This site on the AbiEi antitoxin, a transcriptional regulator from a type IV toxin–antitoxin system, posed a problem of mixed chemistry. Aromatic and aliphatic side chains lay among acidic ones, many of them on loops, so a binder had to cover greasy surface while finding partners for nearby charges and backbone groups.

Target sequence: MQLVTPNSGAHGKGSRSGFYRSAKSGEWERIARGLYFPEGALAADWDQLEASARRPEATICLVSALAYYDLTDVIPDALDVAIPRGTRAPASEGAIRWHRFDAGTFILEREDVVIPGSTQRIGIYTPERTIVDCFRLRADTGYEIPRDALKEWLRRGGKPAKLMKVAQALPRSTKPVRDALEILT

The starting design was a 66-residue minibinder with two helices: SNDEIMKALLRYLIAVYQLRIADLQRQMIEAERRGDEEEADRLLQQMWEANQRKNEEVKAVKKKYA

The predicted pose of the binder on its target:
């Protein structure tokens, strides 16, 4: 896990021990102060905390967002996080898979949520944007994941017109989403 | 099927680690309330280590059933 160290010339030296010493910086203190656990609350989500700490624009996307909404049975092996194209992506190591999304539409259908077990927040795309993105990027996700998510979203009362409005705002998204809707409705 | 077995194992592993992290978090918050900074720091490190272990085991299970 990589965390931002204090501004006075942070240096990632050595092993996990070096990281732990660096992690006692103000960033870890802010994370610790933000942690809370009322009875029945879920454990803090450390992957979301790290993503948010490393990039303020961090936005949960794709299969990880589908899992957040219970729109897939797939269990991700990394947290899918979007950042705007034009920012330098952190190394894709450990538990976070970074995706660079177009800057012009980055905030479309983006919401903020509280990170479990903390007072810190992270971005997430709505179900509609997430489904559209999975169709757009189906070369990476496959077709079955967004198709199954769309079927469940429709069963829950999702509005096709709203989904198409989002698809029309994104490149190369209208046809695959429309075709899937025609099969499923 | 192998996919169903993998998903069941993953759900079990994640749940076990979530319970451990939640327990450590409760202890860490209590240590902070009583001003025991050394204990709070130790518990924070244990929470981080548990999350790293969880991620390693999830990846290993997915690779085994790939």
């Amino acid at each position: 896990m990589q965390l931002v160290t204090p501004n006075s010339g942070a240096h990632g030296k050595g092993s996990r021990s070096g990281f732990y010493r660096s992690a006692k910086s103000g960033e870890w203190e802010r994370i610790a102060r933000g942690l809370y656990f009322p009875e029945g609350a879920l454990a803090a989500d450390w992957d979301q905390l790290e993503a948010s700490a490393r990039r303020p624009e961090a936005t949960i996307c794709l299969v990880s967002a589908l899992a957040y909404y219970d729109l897939t049975d797939v269990i991700p092996d990394a947290l899918d996080v979007a950042i705007p194209r034009g920012t330098r992506a952190p190394a894709s190591e450990g538990a976070i898979r970074w995706h660079r999304f177009d800057a012009g539409t980055f905030i479309l259908e983006r919401e903020d949520v509280v990170i479990p077990g903390s007072t810190q927040r992270i971005g997430i795309y709505t179900p509609e944007r997430t489904i559209v993105d999975c169709f757009r990027l189906r070369a990476d996700t496959g077709y079955e994941i967004p198709r199954d998510a769309l079927k469940e979203w429709l069963r829950r009362g999702g509005k096709p017109a709203k989904l198409m409005k989002v698809a029309q705002a994104l490149p190369r998204s209208t046809k695959p989403v429309r075709d899937a809707l025609e099969i499923l409705t | 099927s192998n996919d169903e077995i993998m998903k069941a194992l993953l759900r079990y592993l994640i749940a076990v680690y979530q319970l451990r992290i939640a327990d450590l978090q409760r202890q860490m918050i209590e240590a902070e309330r009583r001003g025991d900074e050394e204990e709070a720091d130790r518990l924070l490190q244990q929470m981080w280590e548990a999350n790293q272990r969880k991620n390693e085991e999830v990846k290993a299970v997915k690779k085994k059933y790939a």

Structures and changes in binding were all predicted by computation, and none was measured.

In the starting model, binder helix 1 ran from the target's I75 past A43 to F37, with binder Q25 hydrogen bonding to the target backbone. Helix 2 passed the target's W28, W46 and D47 and ended near D77. Each mutant was built from the current lead, initially this design, and compared with it.

## Mutant 1

For the R26K, M47Q, K54N mutant, predicted affinity declined sharply, and no reliable complex emerged. In the lead, R26 had rested on the target's F37, M47 on its L35 and W46, and K54 had formed a salt bridge with its D47. Putting an amide against hydrophobic surface and removing that positive charge were both plausible costs.

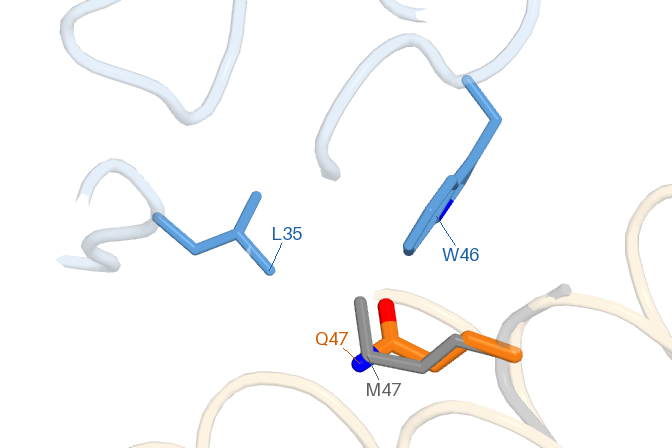
M47Q overlaid on the earlier pose near target L35 and W46, with the old side chain gray, the new one orange and target residues blue. Here and below, any dashes link polar atoms that lie close in one sampled model; only those that persist from model to model count as bonds in the text.

## Mutant 2

Following L13I and Q45K, the binder was predicted to bind more tightly, and it became the current lead. Position 13, on helix 1, made no stable contact either way, while position 45, on helix 2, moved from the target's Y20 to F19. The pose shifted: binder M28 and L44 picked up target F37, and binder Q25 exchanged a backbone hydrogen bond to target Y36 for one to L42. Contacts with target L35 and Y36 were given up, so the benefit may have come from reseating around F37.

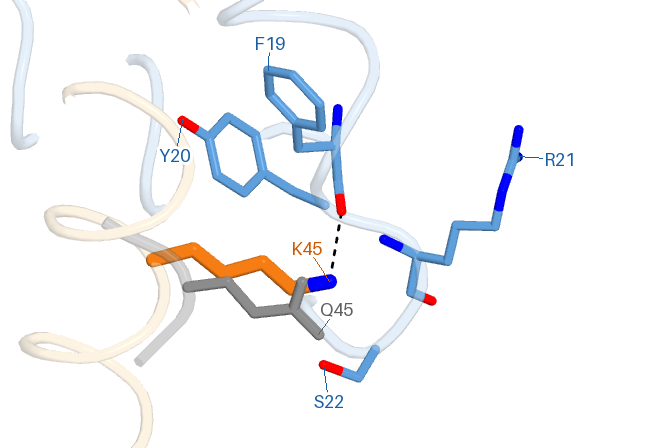
Q45K with target F19, Y20, R21 and S22.

## Mutant 3

With A22G, I29V and K62E, expected affinity decreased steeply, and the binder could not be placed with confidence. A22 and I29 had touched the target's A43 and F37, while K62 had lain against its D77 and hydrogen bonded to the I75 backbone. Glycine tends to destabilize helices, valine shortens the reach, and glutamate could have repelled D77.

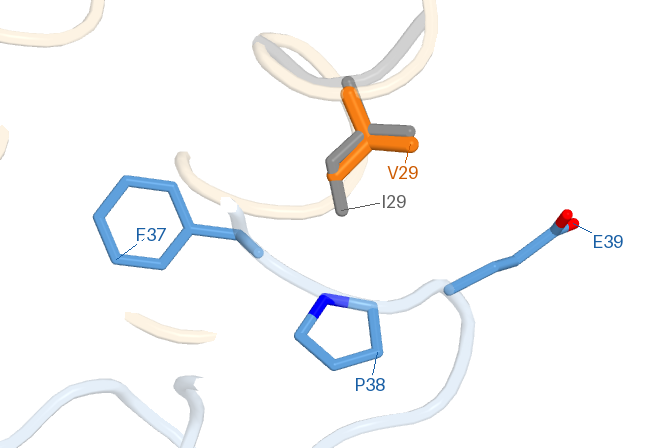
I29V overlaid on the earlier pose near target F37, P38 and E39.

## Mutant 4

All told, the K54R, K59Y mutant was computed to bind far more weakly, with no dependable pose. On helix 2, K54 had paired with the target's D47 and K59 had hydrogen bonded to its G94 backbone. Arginine kept the charge but changed its shape, and tyrosine may have been too rigid to replace lysine.

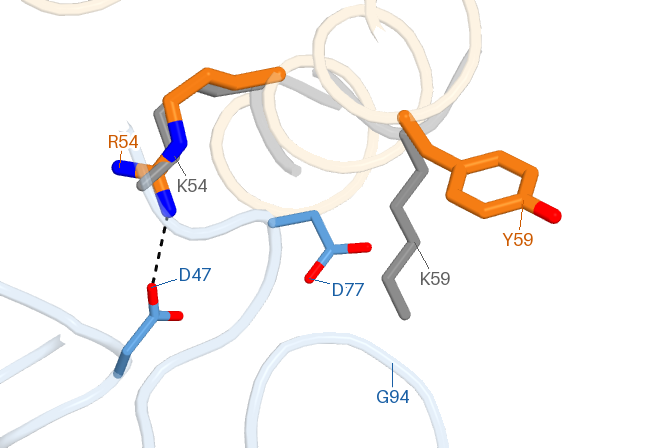
K59Y and K54R with target D47, D77 and G94.

## Mutant 5

For M28Y with E32V, modelled affinity improved, and both mutations were carried forward. On helix 1, Y28 kept methionine's contact with the target's F37 and also reached its V4. V32 gave up a salt bridge with target R16 and likewise met V4. The added nonpolar packing may have outweighed the lost ion pair.

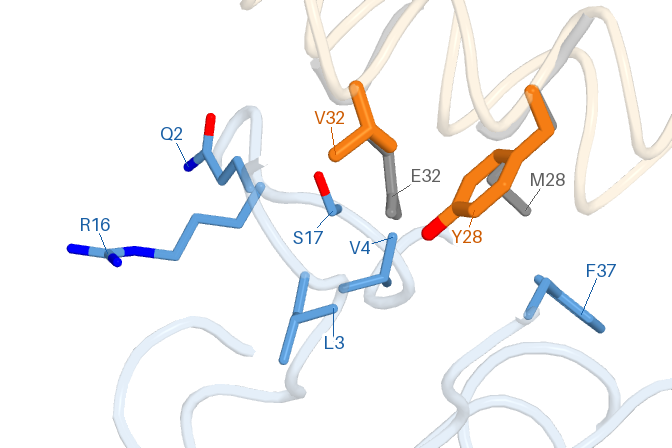
M28Y and E32V with target residues including V4, R16 and F37.

## Mutant 6

Following E37N, Q52L and K62F, all on helix 2, the binder was expected to hold the target more tightly and took over as the current lead. Position 37 lost a glancing contact with target R16, and position 52, previously unengaged, packed against target E93. F62 traded lysine's backbone hydrogen bond for packing on the target's P76, while staying against D77. Aromatic rings often sit well on proline.

The pose also moved. Binder I21 gained target W46, binder W48 gained target I31 and E50, and binder V58 left target D77. Broader packing probably helped, though no single mutation could be credited.

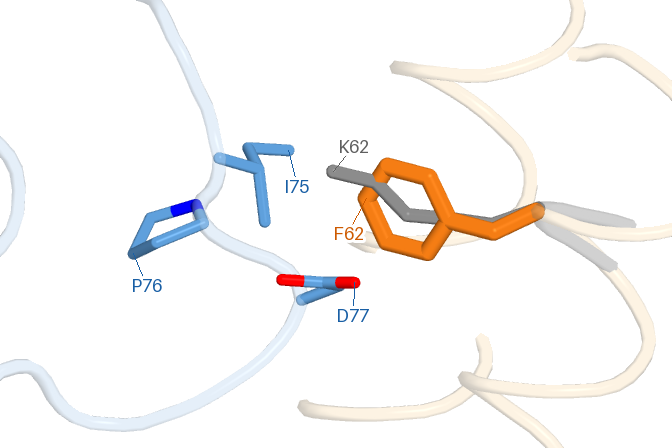
K62F with target I75, P76 and D77, the old binder overlaid on the new pose.

## Mutant 7

With K7I and E49M, predicted affinity fell a long way, leaving no trustworthy complex. K7, on helix 1, had rested on the target's I75, whereas E49, on helix 2, had no regular partner. Isoleucine might seem suited to I75, and the contacts did not explain the loss.

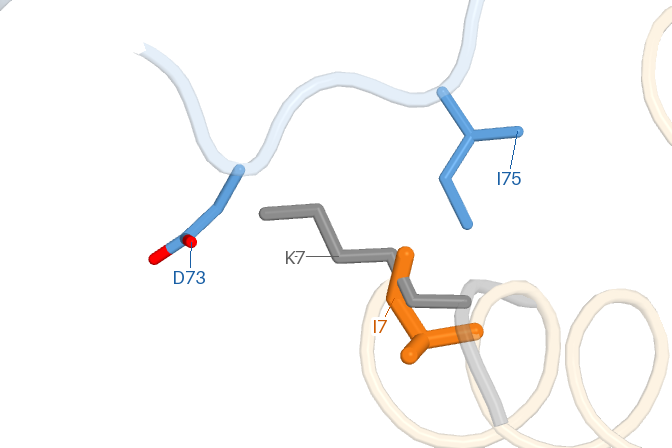
K7I overlaid on the earlier pose near target D73 and I75.

## Mutant 8

Overall, the K54D, N55S mutant bound much more weakly in the prediction and had no settled pose. Both original residues had engaged the target's D47, K54 through a salt bridge and N55 through a hydrogen bond, with N55 also touching target A95. Aspartate likely replaced attraction with repulsion, and serine may have been too short.

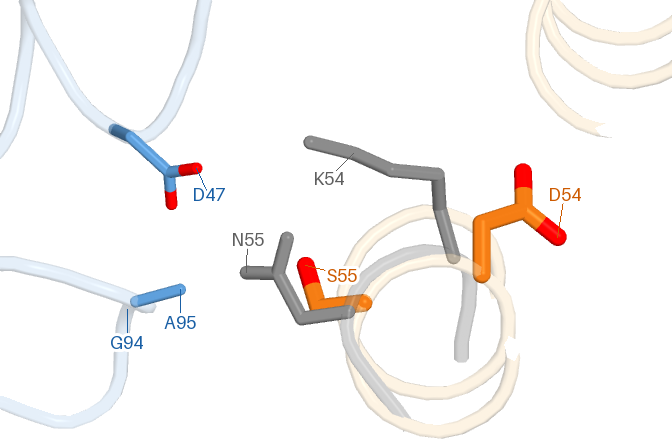
N55S and K54D overlaid on the earlier pose near target D47, G94 and A95.

## Mutant 9

For R11M, K45A and K54R together, computed affinity declined heavily, and the binder's placement became uncertain. In the current lead, R11 lay on the target's I75, K45 on its W28, and K54 paired with its D47. Alanine removed a long chain that could cover tryptophan, but any of the three mutations could have been responsible.

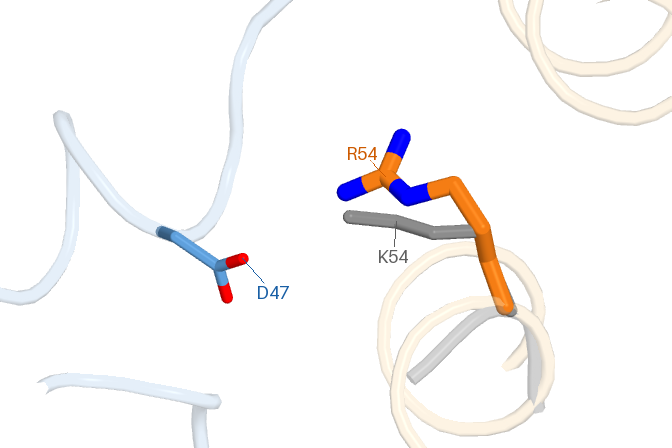
K54R overlaid on the earlier pose near target D47.

## Mutant 10

Following R20E, K45S and N51V, the binder was predicted to bind far less tightly, again without a credible pose. R20 had no lasting target contact, and K45 had covered target W28. N51 had both packed on target W46 and hydrogen bonded to D47. Valine's side chain could not supply that bond, which may have compounded the shortening at position 45.

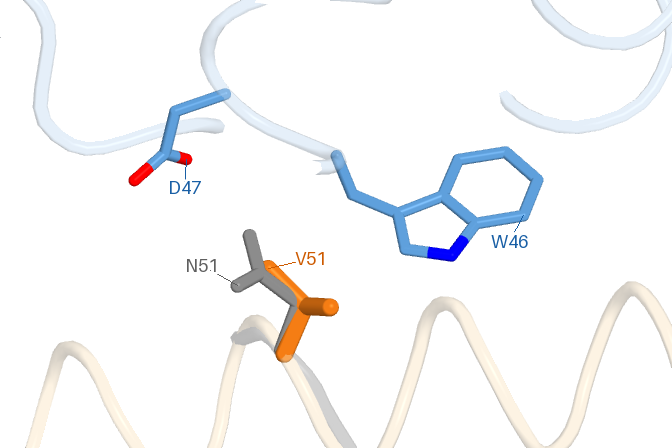
N51V overlaid on the earlier pose near target W46 and D47.

## Mutant 11

With I14A, I29L and E49Y, expected affinity dropped greatly, and no convincing complex formed. I14 had only grazed the target's I75, I29 had packed on its F37, and E49 had been free. Leucine's different branching may have fitted F37 poorly, though the contacts left the cause unclear.

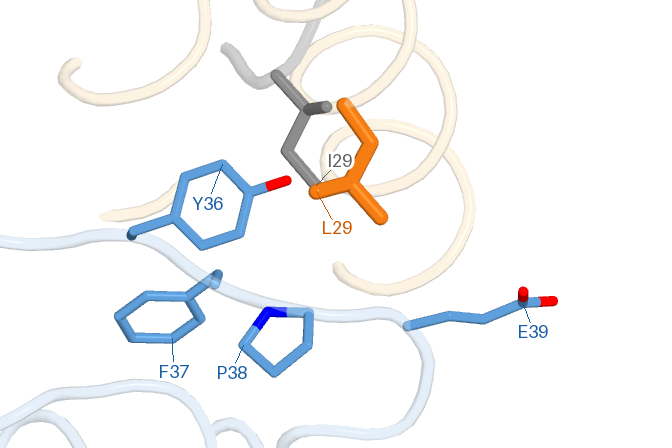
I29L with target Y36, F37, P38 and E39.

## Mutant 12

All told, the D41Q, Q46Y mutant was modelled to bind about as strongly as the current lead, which was retained. Despite a shift in pose, position 41 still only brushed the target's W28, and position 46 still had no stable partner. These helix 2 positions seemed too peripheral to matter much.

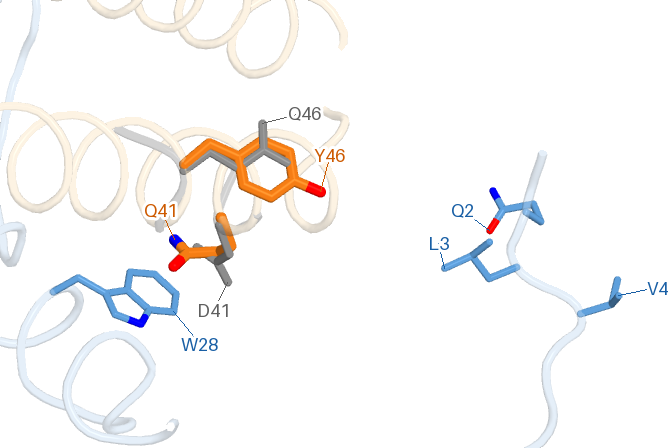
D41Q and Q46Y with target Q2, L3, V4 and W28.

## Mutant 13

For the R11D, E57A mutant, predicted affinity declined markedly, with no well-defined pose. R11 had packed on the target's I75, while E57 had no consistent contact. Aspartate offered little chain for packing and may have brought negative charge too near target D73.

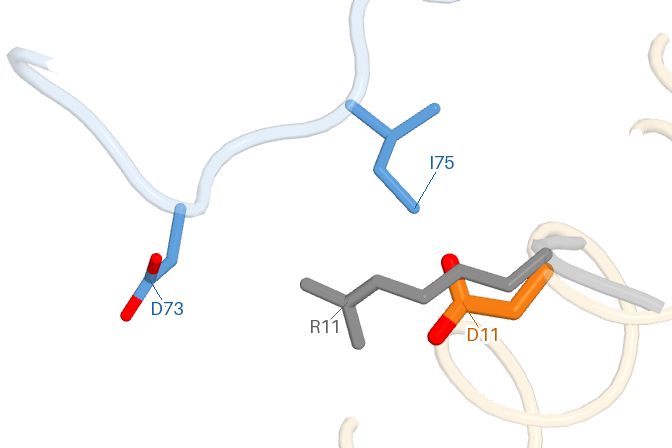
R11D overlaid on the earlier pose near target D73 and I75.

## Mutant 14

Following I29V and F62Y, the binder was expected to bind about as tightly as the current lead, and neither mutation was kept. V29 still reached the target's F37. Y62 stayed on target D77 but exchanged P76 packing for a hydrogen bond to the I75 backbone. Binder V58 regained target D77, and binder M47 lost target F37. Valine's apparent tolerance here pointed toward A22G or K62E as the trouble in mutant 3.

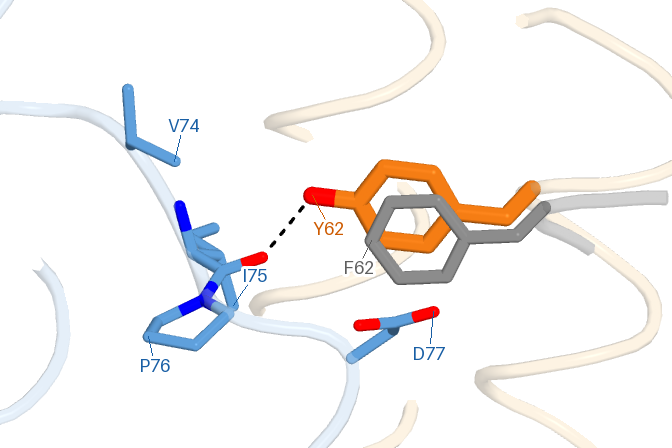
F62Y with target V74, I75, P76 and D77.

## Mutant 15

With K7G and L10W, computed affinity decreased substantially. G7 scarcely reached the target's I75, where lysine had packed, while W10 kept leucine's contact with it. The pose shifted, and binder F62 lost target P76. Removing one side chain and enlarging its neighbour may have unseated the binder from this loop.

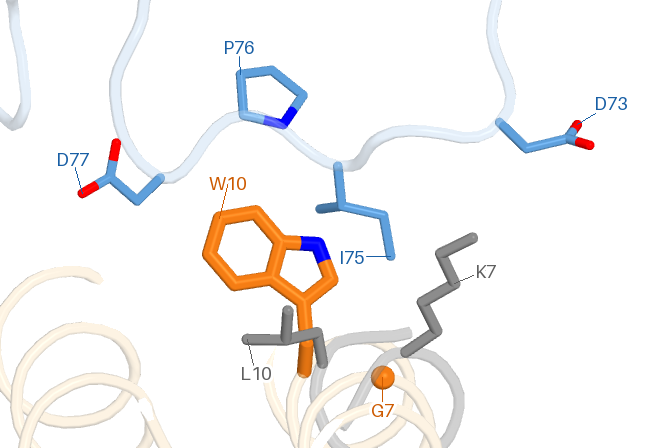
L10W and K7G with target D73, I75, P76 and D77.

## Mutant 16

Taken together, L10I, K54R and E56S gave much weaker predicted binding. I10 still touched the target's I75, R54 still paired with its D47, and position 56 remained unengaged. However, the pose shifted: binder Y28 and L44 lost target F37, and binder Q25 lost its bond to the target's L42 backbone. Keeping local contacts apparently did not preserve the wider fit.

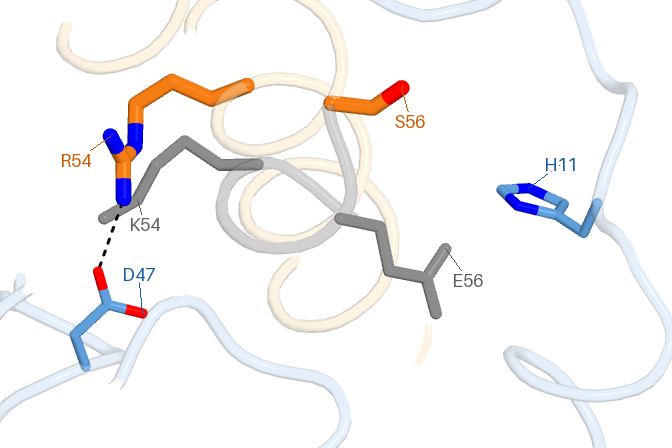
K54R and E56S with target H11 and D47.

## Mutant 17

For N55Q with F62L, modelled affinity declined severely, and no reliable pose remained. N55 had hydrogen bonded to the target's D47 and touched its A95, and F62 had covered its P76 and D77. A longer amide could have misaligned the bond, and leucine lacked the flat ring.

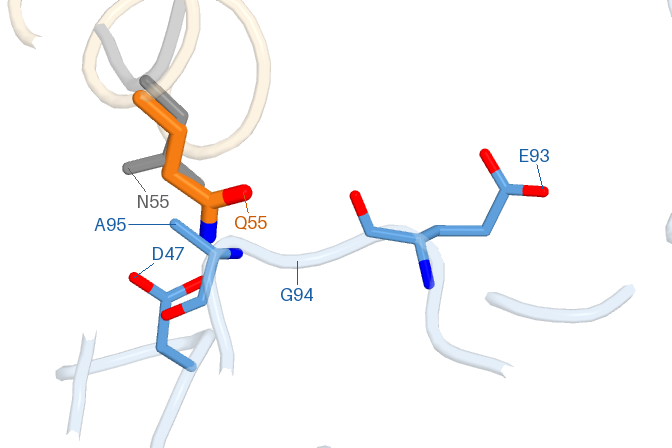
N55Q overlaid on the earlier pose near target D47, E93, G94 and A95.

## What the target wanted

Mutant 6 was the best design overall, carrying L13I, M28Y, E32V, E37N, Q45K, Q52L and K62F. Its interface was modelled with confidence, and it was predicted to bind far better than the starting design.

Final sequence: SNDEIMKALLRYIIAVYQLRIADLQRQYIEAVRRGDNEEADRLLKQMWEANLRKNEEVKAVFKKYA

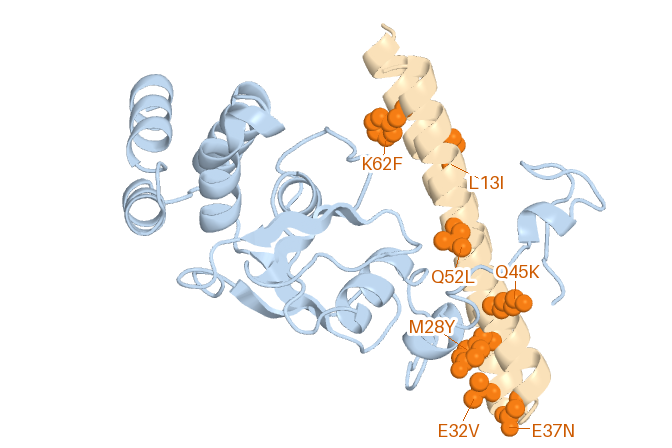
The final complex, with the target pale blue, the binder pale orange and side chains that differ from the start as orange spheres.

The predictions favored broad hydrophobic cover of the target's F37, W46 and W28, supplied by binder I21, Y28, I29, L44, M47 and W48 along with the long chain of K45. Binder A22 sat against target A43, and binder Q25 hydrogen bonded to the backbone of target L42, A44 and G117. Binder K7, L10 and R11 surrounded target I75, binder L52 lay on target E93, and an aromatic residue at position 62 suited the loop bearing target D77.

The target's D47 appeared to need polar partners, namely binder N51, K54 and N55. Every mutant that altered one of them was predicted to bind far worse, even with arginine at 54, although each carried other mutations too. With the same caveat, the predictions argued against acidic residues at binder positions 11, 54 and 62, glycine at 7 or 22, and short side chains at 45.